Antibody Fv design against a Bacillales DivIVA domain-containing protein

The starting design was an antibody Fv set against a strand-rich face of a DivIVA domain-containing protein from Bacillales. The structures and binding effects below were computed and would need confirming by experiment.

Target: MFSRKKEARYAAGLNFDIENVEPFLHQVSRDFLDSGFNNKEIEGILSEIHLMKEDHEQKELGTFEVIFKGKPTNIRIIAEIHIEDDSKEVVLYFYSVKKLVKKIDKLMMQIGEELY

Starting design: VH: EVQLQESGPSLVKPSQTLSLTCSVTGDSITSRYWSWIRKFPGNKLEYMGYIRYDGETFYHPSLKSRISITRDTSKNQYYLQLNSVTTEDTATYYCARLLSSYWGQGTSVTVSS VL: DIVLTQSPATLSVTPGDSVSLSCRASQSVSRMLHWYQQKSHESPRLLIKYASRLYSGIPSRFSGSGSGTDFTLSINSVETEDFGMYFCQQKMYHDITFGGGTKLEIK

Predicted complex (target, then binder):
Amino acid sequence: MFSRKKEARYAAGLNFDIENVEPFLHQVSRDFLDSGFNNKEIEGILSEIHLMKEDHEQKELGTFEVIFKGKPTNIRIIAEIHIEDDSKEVVLYFYSVKKLVKKIDKLMMQIGEELY
Amino acid sequence: EVQLQESGPSLVKPSQTLSLTCSVTGDSITSRYWSWIRKFPGNKLEYMGYIRYDGETFYHPSLKSRISITRDTSKNQYYLQLNSVTTEDTATYYCARLLSSYWGQGTSVTVSS
Amino acid sequence: DIVLTQSPATLSVTPGDSVSLSCRASQSVSRMLHWYQQKSHESPRLLIKYASRLYSGIPSRFSGSGSGTDFTLSINSVETEDFGMYFCQQKMYHDITFGGGTKLEIK
């Protein structure tokens, strides 16, 4: 079974050390959203990622309503963990409207150039 | 040490079903993701699909109508079935752990009258 | 589907040369691009994960770069054991595809 048809718009991925997930979500909120992720949502995301334990395990973290350019907009987030040499990293896939996903993807690539 | 080995027929007639087995040792198929990949004459690779640690499957859209991946956890084996084969299905078939260097040796399958 | 286009199709070199192999994606895959090597009569082996991360046990003469749609695998000072096929692969969630391959052969 493949991805949902509603979410076939765009996907972006990023490979994180787990400690970088929360700062990234805050940066997306600051840079792109009029109203972004709240503390409960971020705590829930982090809690779900910490419970994941199989290499390449994928889990839908939820669909979050944010305000993007003045409009209520949904972001669906899927986590995928990667385990290598006893370290756990996470890839986040963001499904939303095209303009928002392109902004998130640009930020991911900018951060990747600085980190890798 | 993780090892994968393909087994099955080397010759299949058009319109029949190709059935292959991957035997896994050194790791459990109830963890991670387990793939089938094929390499055509001309050295082109095609990702066919996977079965997850919990038995859920994913198939390449071009194959979805004719492919099935199943498993037997008591034997630590997983299987490929490809229905209604044609000569275009002639390839070397590999089983592999997803995104790793743990691949079987490959098994050559010819589809011919 | 995300199409990966590798170039050149064939690259003929002398041992000691340094080379670059290209992989271009039809849409952004961020850094979710991986490189495999397949020598004659062998199964593929993973060289590079996530565009630039060298896989365990792979010689440091291999390196990867790029993000988004344009990716490069570089081999600094090709050795005789490096000849064979090179494939890029992307994995965006469930979408998994291979490039068409580049054959690295001795001149």
């Amino acid at each position: 079974m493949f991805s949902r048809k509603k979410e076939a718009r765009y996907a972006a991925g990023l490979n994180f050390d787990i400690e970088n997930v929360e700062p990234f979500l805050h940066q997306v909120s600051r840079d792109f959203l009029d109203s972004g992720f709240n503390n409960k949502e971020i705590e829930g995301i982090l809690s779900e990622i910490h419970l994941m334990k199989e290499d390449h395990e994928q889990k839908e973290l939820g669909t979050f309503e944010v305000i993007f350019k003045g409009k209520p907009t949904n972001i669906r987030i899927i986590a995928e963990i990667h385990i290598e040499d006893d370290s756990k990293e996470v890839v986040l896939y963001f499904y939303s409207v095209k303009k928002l996903v392109k902004k998130i993807d640009k930020l991911m690539m900018q951060i990747g150039e600085e980190l890798y | 040490e993780v090892q994968l080995q393909e087994s099955g027929p080397s010759l299949v007639k058009p319109s029949q079903t190709l059935s292959l087995t991957c035997s896994v040792t050194g790791d459990s198929i109830t963890s991670r993701y387990w793939s089938w990949i094929r390499k055509f004459p001309g050295n082109k690779l095609e990702y066919m699909g996977y079965i997850r640690y919990d038995g859920e499957t994913f198939y390449h859209p071009s194959l979805k109508s004719r492919i099935s991946i199943t498993r037997d956890t008591s034997k630590n084996q997983y299987y490929l079935q490809l229905n209604s084969v044609t000569t275009e299905d002639t390839a070397t078939y590999y089983c592999a752990r997803l995104l790793s260097s743990y691949w079987g040796q490959g098994t050559s399958v010819t589809v011919s009258s | 589907d995300i199409v990966l286009t590798q170039s050149p199709a064939t690259l003929s070199v002398t041992p000691g040369d340094s080379v670059s192999l290209s992989c271009r994606a039809s849409q952004s895959v961020s850094r979710m691009l991986h490189w495999y090597q397949q020598k004659s009569h062998e199964s593929p082996r993973l060289l590079i994960k996530y565009a630039s991360r060298l896989y365990s046990g792979i010689p440091s003469r291999f390196s990867g770069s790029g993000s988004g749609t344009d990716f490069t695998l570089s081999i600094n000072s090709v050795e005789t054991e490096d000849f064979g096929m090179y494939f890029c692969q992307q994995k965006m969630y469930h979408d998994i595809t291979f490039g068409g391959g580049t054959k690295l052969e001795i001149k």

Numbering is sequential along each chain. Binder residues are marked VH or VL, and unmarked residues are the target's. VH sat against E54, H56 and E57, while VL spanned the strands and reached the helix carrying D105. VL K49, VL R53 and VL K91 formed salt bridges with E84, E89 and E80, respectively. Each round was compared with the best design so far, the reference.

Round 1. Following VH S31->R, the complex was predicted to be about equally stable. Arginine, like serine, only grazed E54 and formed no salt bridge with it. The starting design remained the reference.

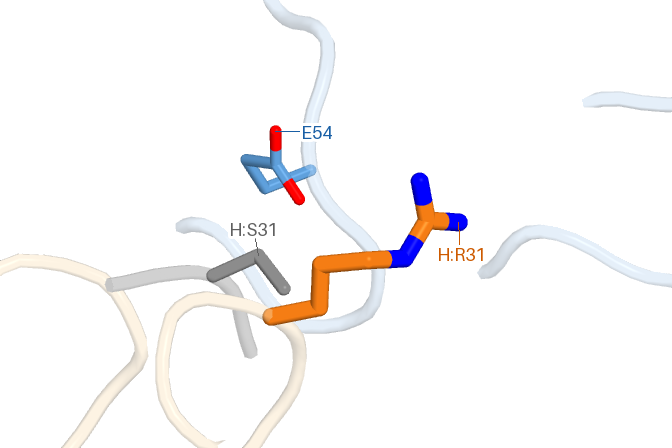
VH S31->R beside E54, with the old side chain gray, the new one orange and target residues blue. In every panel, a dashed line is a polar contact in that particular model; some don't hold up in repeat predictions, and the text doesn't count them.

Round 2. For the variant with VH Y53->L, VH F58->Y and VL Y93->S, predicted binding was far worse, with no reliable pose. VH Y53 had rested on E54 and E57, and VL Y93 on Q58, I78 and target Y93, while VH F58 had no steady contact. Removing the tyrosine rings plausibly cost packing, but the mutations could not be judged separately. None was kept.

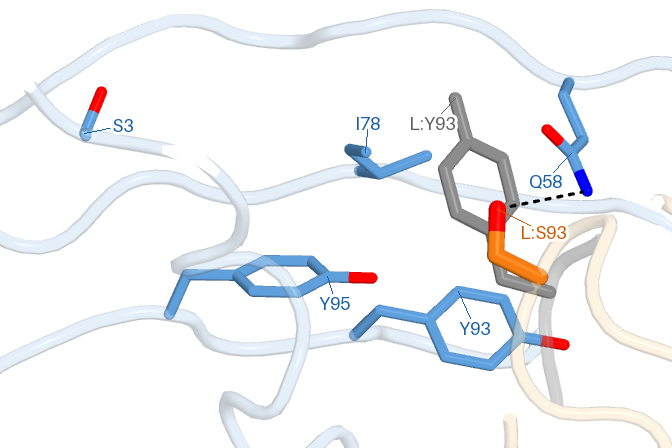
VL Y93->S with Q58, I78, Y93 and Y95 of the target.

Round 3. When VL R53->Q was introduced, the model gave looser binding. Arginine had formed a salt bridge with E89 and both hydrogen-bonded to and packed against Y116. Glutamine instead hydrogen-bonded to N15, apparently a poor substitute for the charge pair. Arginine stayed.

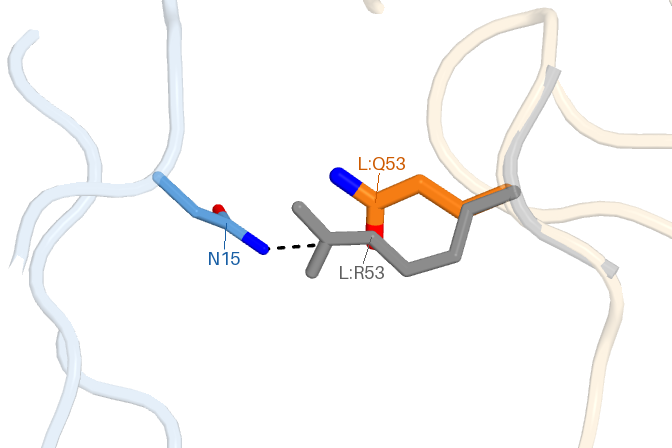
VL R53->Q near N15, with the old binder overlaid on the new pose.

Round 4. Taken alone, VL M32->V was predicted to bind less tightly than the reference and was dropped. Methionine had packed against V91. The shorter, branched valine may have failed to reach that surface, though the variant's pose was too uncertain to tell.

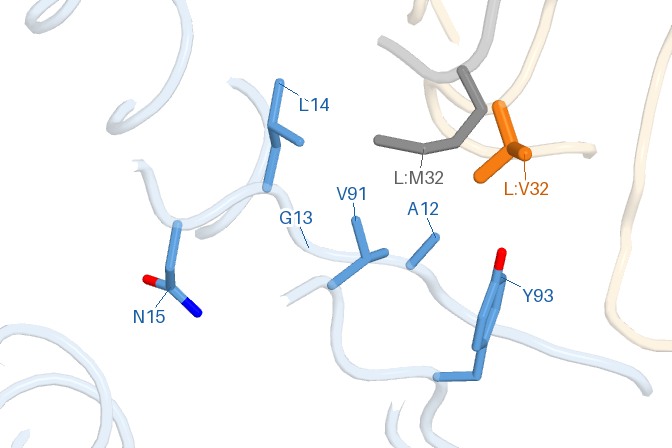
VL M32->V with G13, V91 and Y93 of the target.

Round 5. Next came VH Y33->P, which greatly improved predicted binding and gave a new reference. Tyrosine had packed against H56 and E57 and hydrogen-bonded to the H56 backbone. Proline kept only the H56 packing, while VH Y50 and VH R52 gained hydrogen bonds to Q58. A compact, rigid residue may have let the neighbouring loops settle against the target.

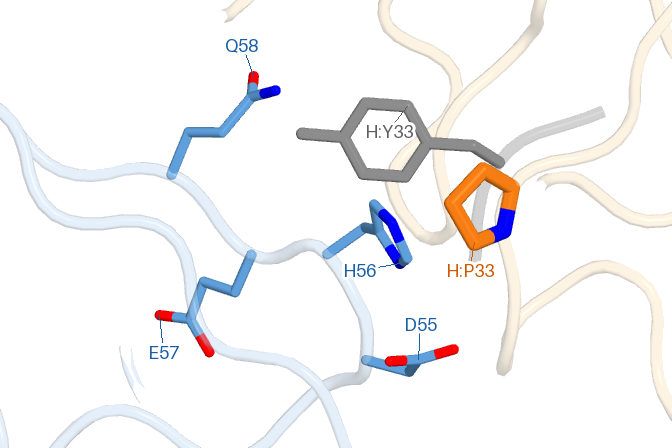
VH Y33->P beside D55, H56, E57 and Q58.

Round 6. Following VH E56->S and VL K91->R, the modelled complex was far less stable. VH position 56 had no steady contact in either form, and arginine preserved the E80 salt bridge. However, VH Y50 and VH R52 lost their bonds to Q58. The bulkier arginine may have disturbed that area, but it was not tested alone. Both mutations were dropped.

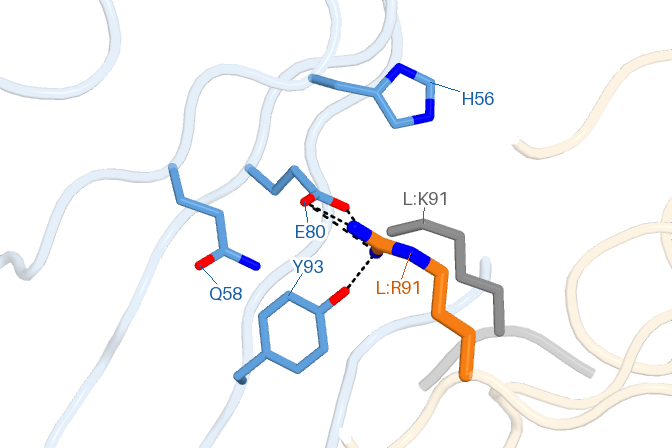
VL K91->R with H56, Q58, E80 and Y93 of the target.

Round 7. For the variant with VH P33->E, VL Q27->D and VL R31->F, the interface was predicted to bind far worse. Glutamate hydrogen-bonded to H56 and Q58 but put a negative charge near E80, a possible source of repulsion. Aspartate lost a marginal contact with R9. Phenylalanine kept arginine's L14 packing and exchanged Y116 for M109 and G112. The reference stood.

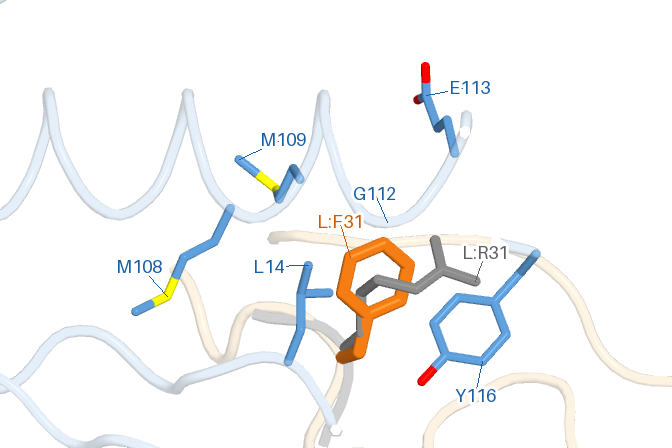
VL R31->F with L14, M109, G112 and Y116.

Round 8. Introducing VH F58->Y and VL Y93->I loosened predicted binding, and neither was kept. VH position 58 lost its faint contact with Q58. Isoleucine still packed on I78 and target Y93, but lacked the Q58 packing and the backbone hydrogen bond to target Y93. Branching close to the backbone may have fitted poorly, although the pairing left the cause open.

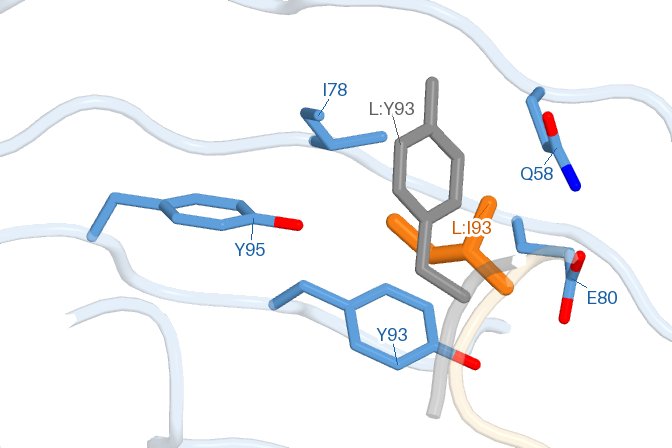
VL Y93->I with Q58, I78, Y93 and Y95 of the target.

Round 9. Taken together, VL S30->G and VL Y93->L were predicted to bind more tightly and made the new reference. Leucine retained the tyrosine's contacts, including the backbone bond, and added packing on Y95. Glycine gave up serine's hydrogen bonds to G13 and D105, but VL S28 now bonded to the A11 backbone and VL R31 paired backbone to backbone with G13. Either a closer approach to this strand or leucine's fit could explain the gain.

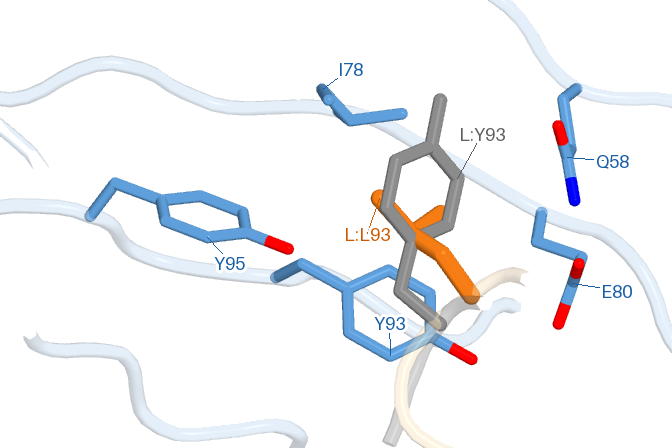
VL Y93->L with Q58, I78, Y93 and Y95 of the target.

Round 10. Next was VH Y53->P, which worsened predicted binding and was dropped. Proline kept the E54 packing but lost E57, and VH D54 came close to the like-charged E54. The VL bonds to the A11 and G13 backbone also disappeared, suggesting that the tyrosine helped steady the whole pose.

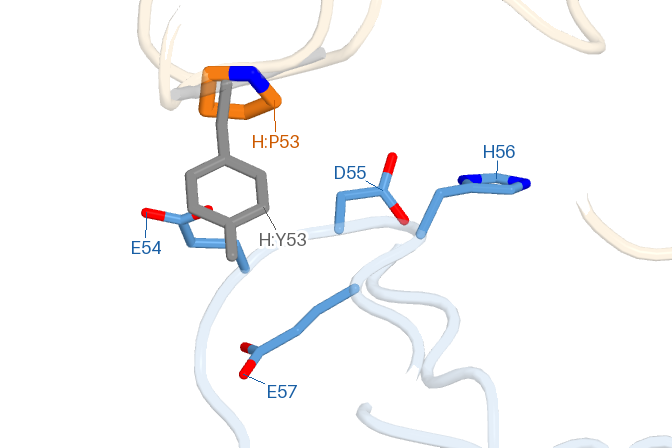
VH Y53->P beside E54, D55, H56 and E57.

Round 11. Following VL L93->R, the computed complex was about as stable as before. Arginine's long side chain reproduced leucine's packing, and the backbone bond survived. A new hydrogen bond to Q58 may have been offset by the nearby positive charge of R76. Leucine stayed.

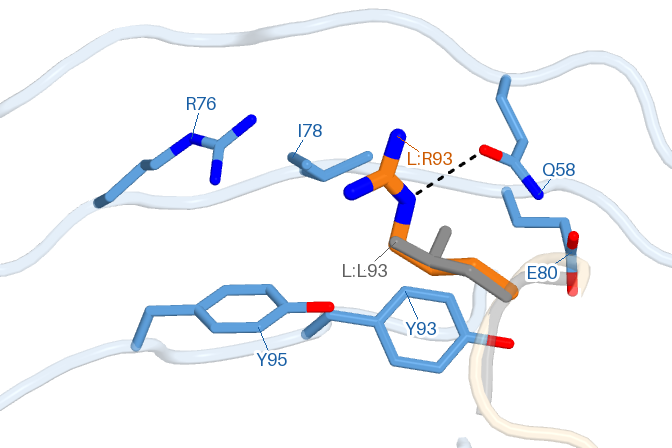
VL L93->R with Q58, R76, I78 and Y95.

Round 12. For VH L99->A, the interface was predicted to bind worse, so leucine was retained. It had only brushed H56 and H82, and alanine made no steady contact. Elsewhere, VH R32 lost its hydrogen bond to the I83 backbone and some VL packing disappeared. Leucine may have supported the surrounding loops, since its own contacts explained little.

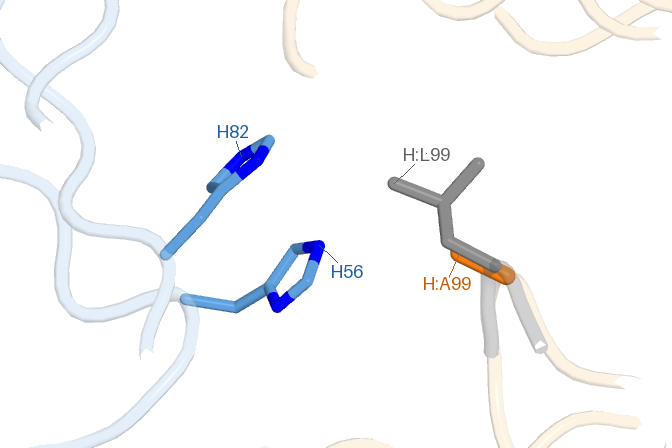
VH L99->A with H56 and H82.

Round 13. With VL S28->R introduced, predicted binding held steady. Serine's hydrogen bonds to the A11 backbone and D105 gave way to packing on K102 and a salt bridge with D105. The trade appeared even, and the reference was unchanged.

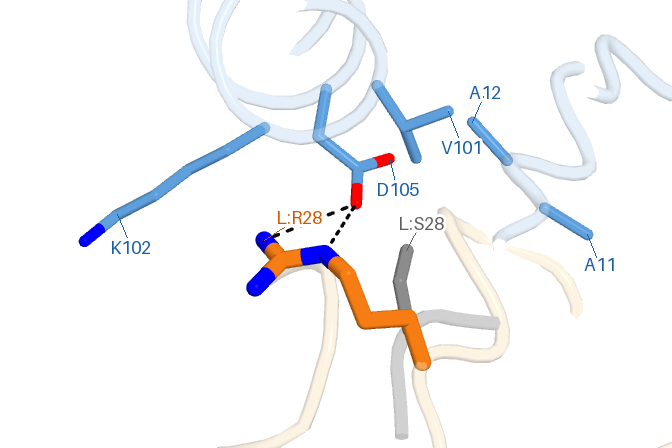
VL S28->R with A11, K102 and D105.

Round 14. On its own, VL K91->G was predicted to bind far less tightly, and no dependable pose emerged. Lysine had packed on H56 and paired with E80. Glycine could do neither, which suggested that this side chain anchored the interface. Lysine stayed.

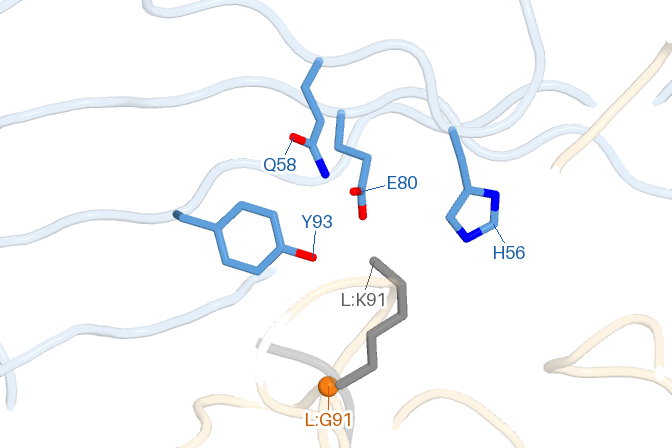
VL K91->G with H56, Q58 and E80, the variant overlaid on the earlier design's pose.

Round 15. Next came VH P33->N, VL G30->N and VL R31->N, which together worsened predicted binding. The asparagines hydrogen-bonded to the D55 backbone, D105 and N15, respectively. Gone were proline's packing on D55 and H56, arginine's packing on L14 and M108, and its backbone pairing with G13. The new polar contacts apparently did not repay those losses, and the set was dropped.

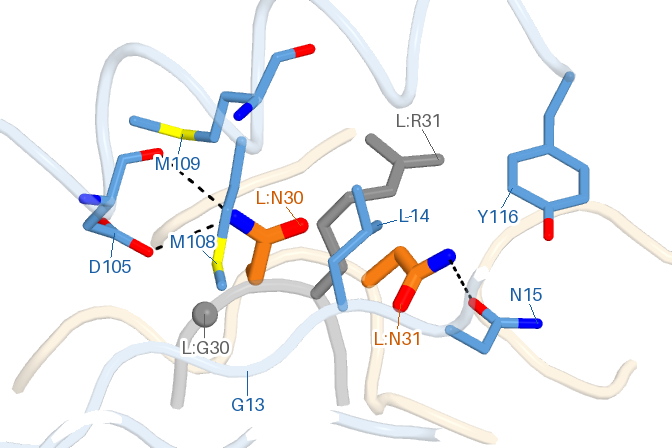
VL R31->N and VL G30->N with G13, L14, N15 and D105.

Round 16. Following VL S28->F, VL V29->L and VL R31->Q, the complex was predicted to be more stable, and it became the reference. Phenylalanine replaced serine's hydrogen bonds with packing on Y10, A12, V101, K102 and D105, between strand and helix. Leucine paired backbone to backbone with G13, which valine had only grazed. Glutamine lost the M108 contact but kept the G13 pairing and L14 packing, and added a bond to the N15 backbone. Ring burial and strand pairing were both plausible contributors.

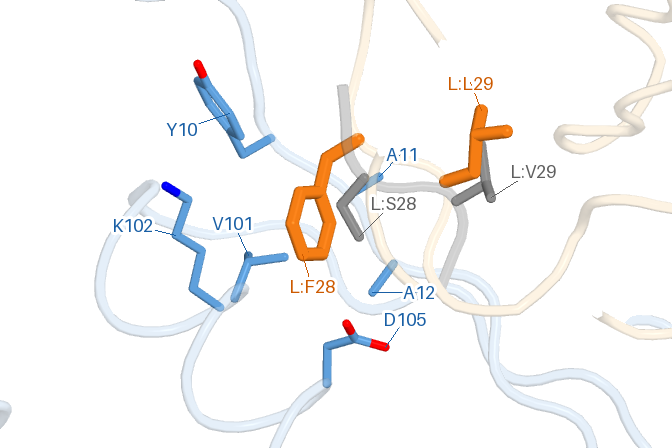
VL S28->F and VL V29->L with Y10, A12, V101, K102 and D105.

Round 17. For the variant with VH R32->K, VL M32->L and VL R53->W, predicted binding was worse. Lysine preserved the D55 salt bridge and the bond to the I83 backbone. Leucine lost the V91 packing, and tryptophan rested on N15 but gave up the hydrogen bond there and the E89 salt bridge. These losses echoed rounds 3 and 4, without isolating a cause. None was kept.

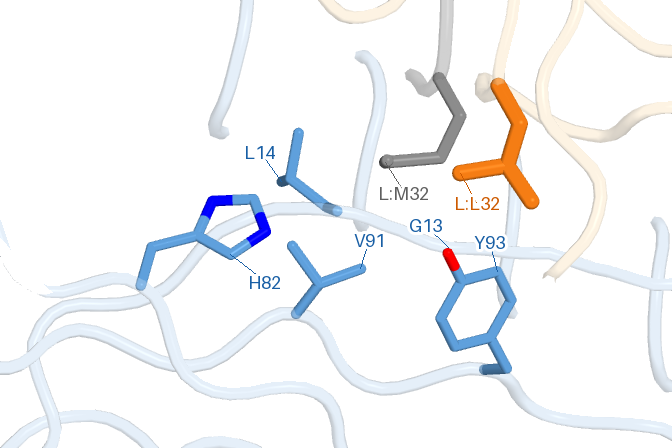
VL M32->L with G13, V91 and Y93 of the target.

The best design overall came from round 16. It carried VH Y33->P together with VL S28->F, V29->L, S30->G, R31->Q and Y93->L, and was predicted to bind far better than the start, with a confidently modelled interface.

Final design: VH: EVQLQESGPSLVKPSQTLSLTCSVTGDSITSRPWSWIRKFPGNKLEYMGYIRYDGETFYHPSLKSRISITRDTSKNQYYLQLNSVTTEDTATYYCARLLSSYWGQGTSVTVSS VL: DIVLTQSPATLSVTPGDSVSLSCRASQFLGQMLHWYQQKSHESPRLLIKYASRLYSGIPSRFSGSGSGTDFTLSINSVETEDFGMYFCQQKMLHDITFGGGTKLEIK

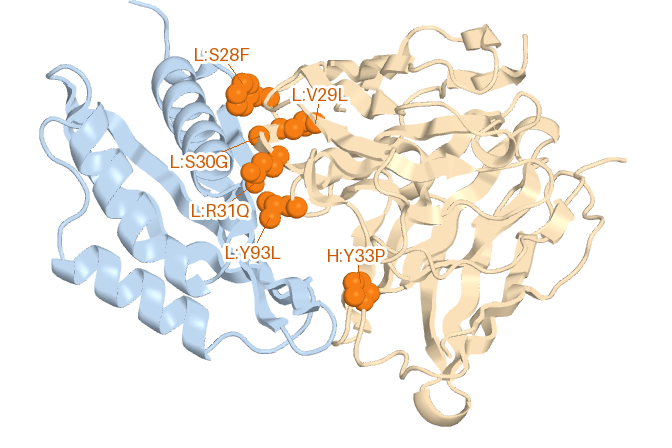
The final complex, with the target pale blue, the binder pale orange and side chains that differ from the start as orange spheres.

The predictions favored a binder that met the target's acidic residues with positive charges, especially lysine at VL 91 for E80 and arginine at VL 53 for E89. They also favored compact proline at VH 33 against H56, tyrosine at VH 53 over E54 and E57, leucine at VH 99, and methionine at VL 32 reaching V91. At VL 93, leucine or arginine covered Q58, I78, Y93 and Y95 about equally well. The preferred VL 28 to 31 segment, whose mutations were kept in groups, placed an aromatic ring between Y10 and V101 and paired its backbone with G13. The results argued against removing those charges or shortening the packing side chains and, more tentatively, against placing an acid near E80 or trading close packing for small polar residues.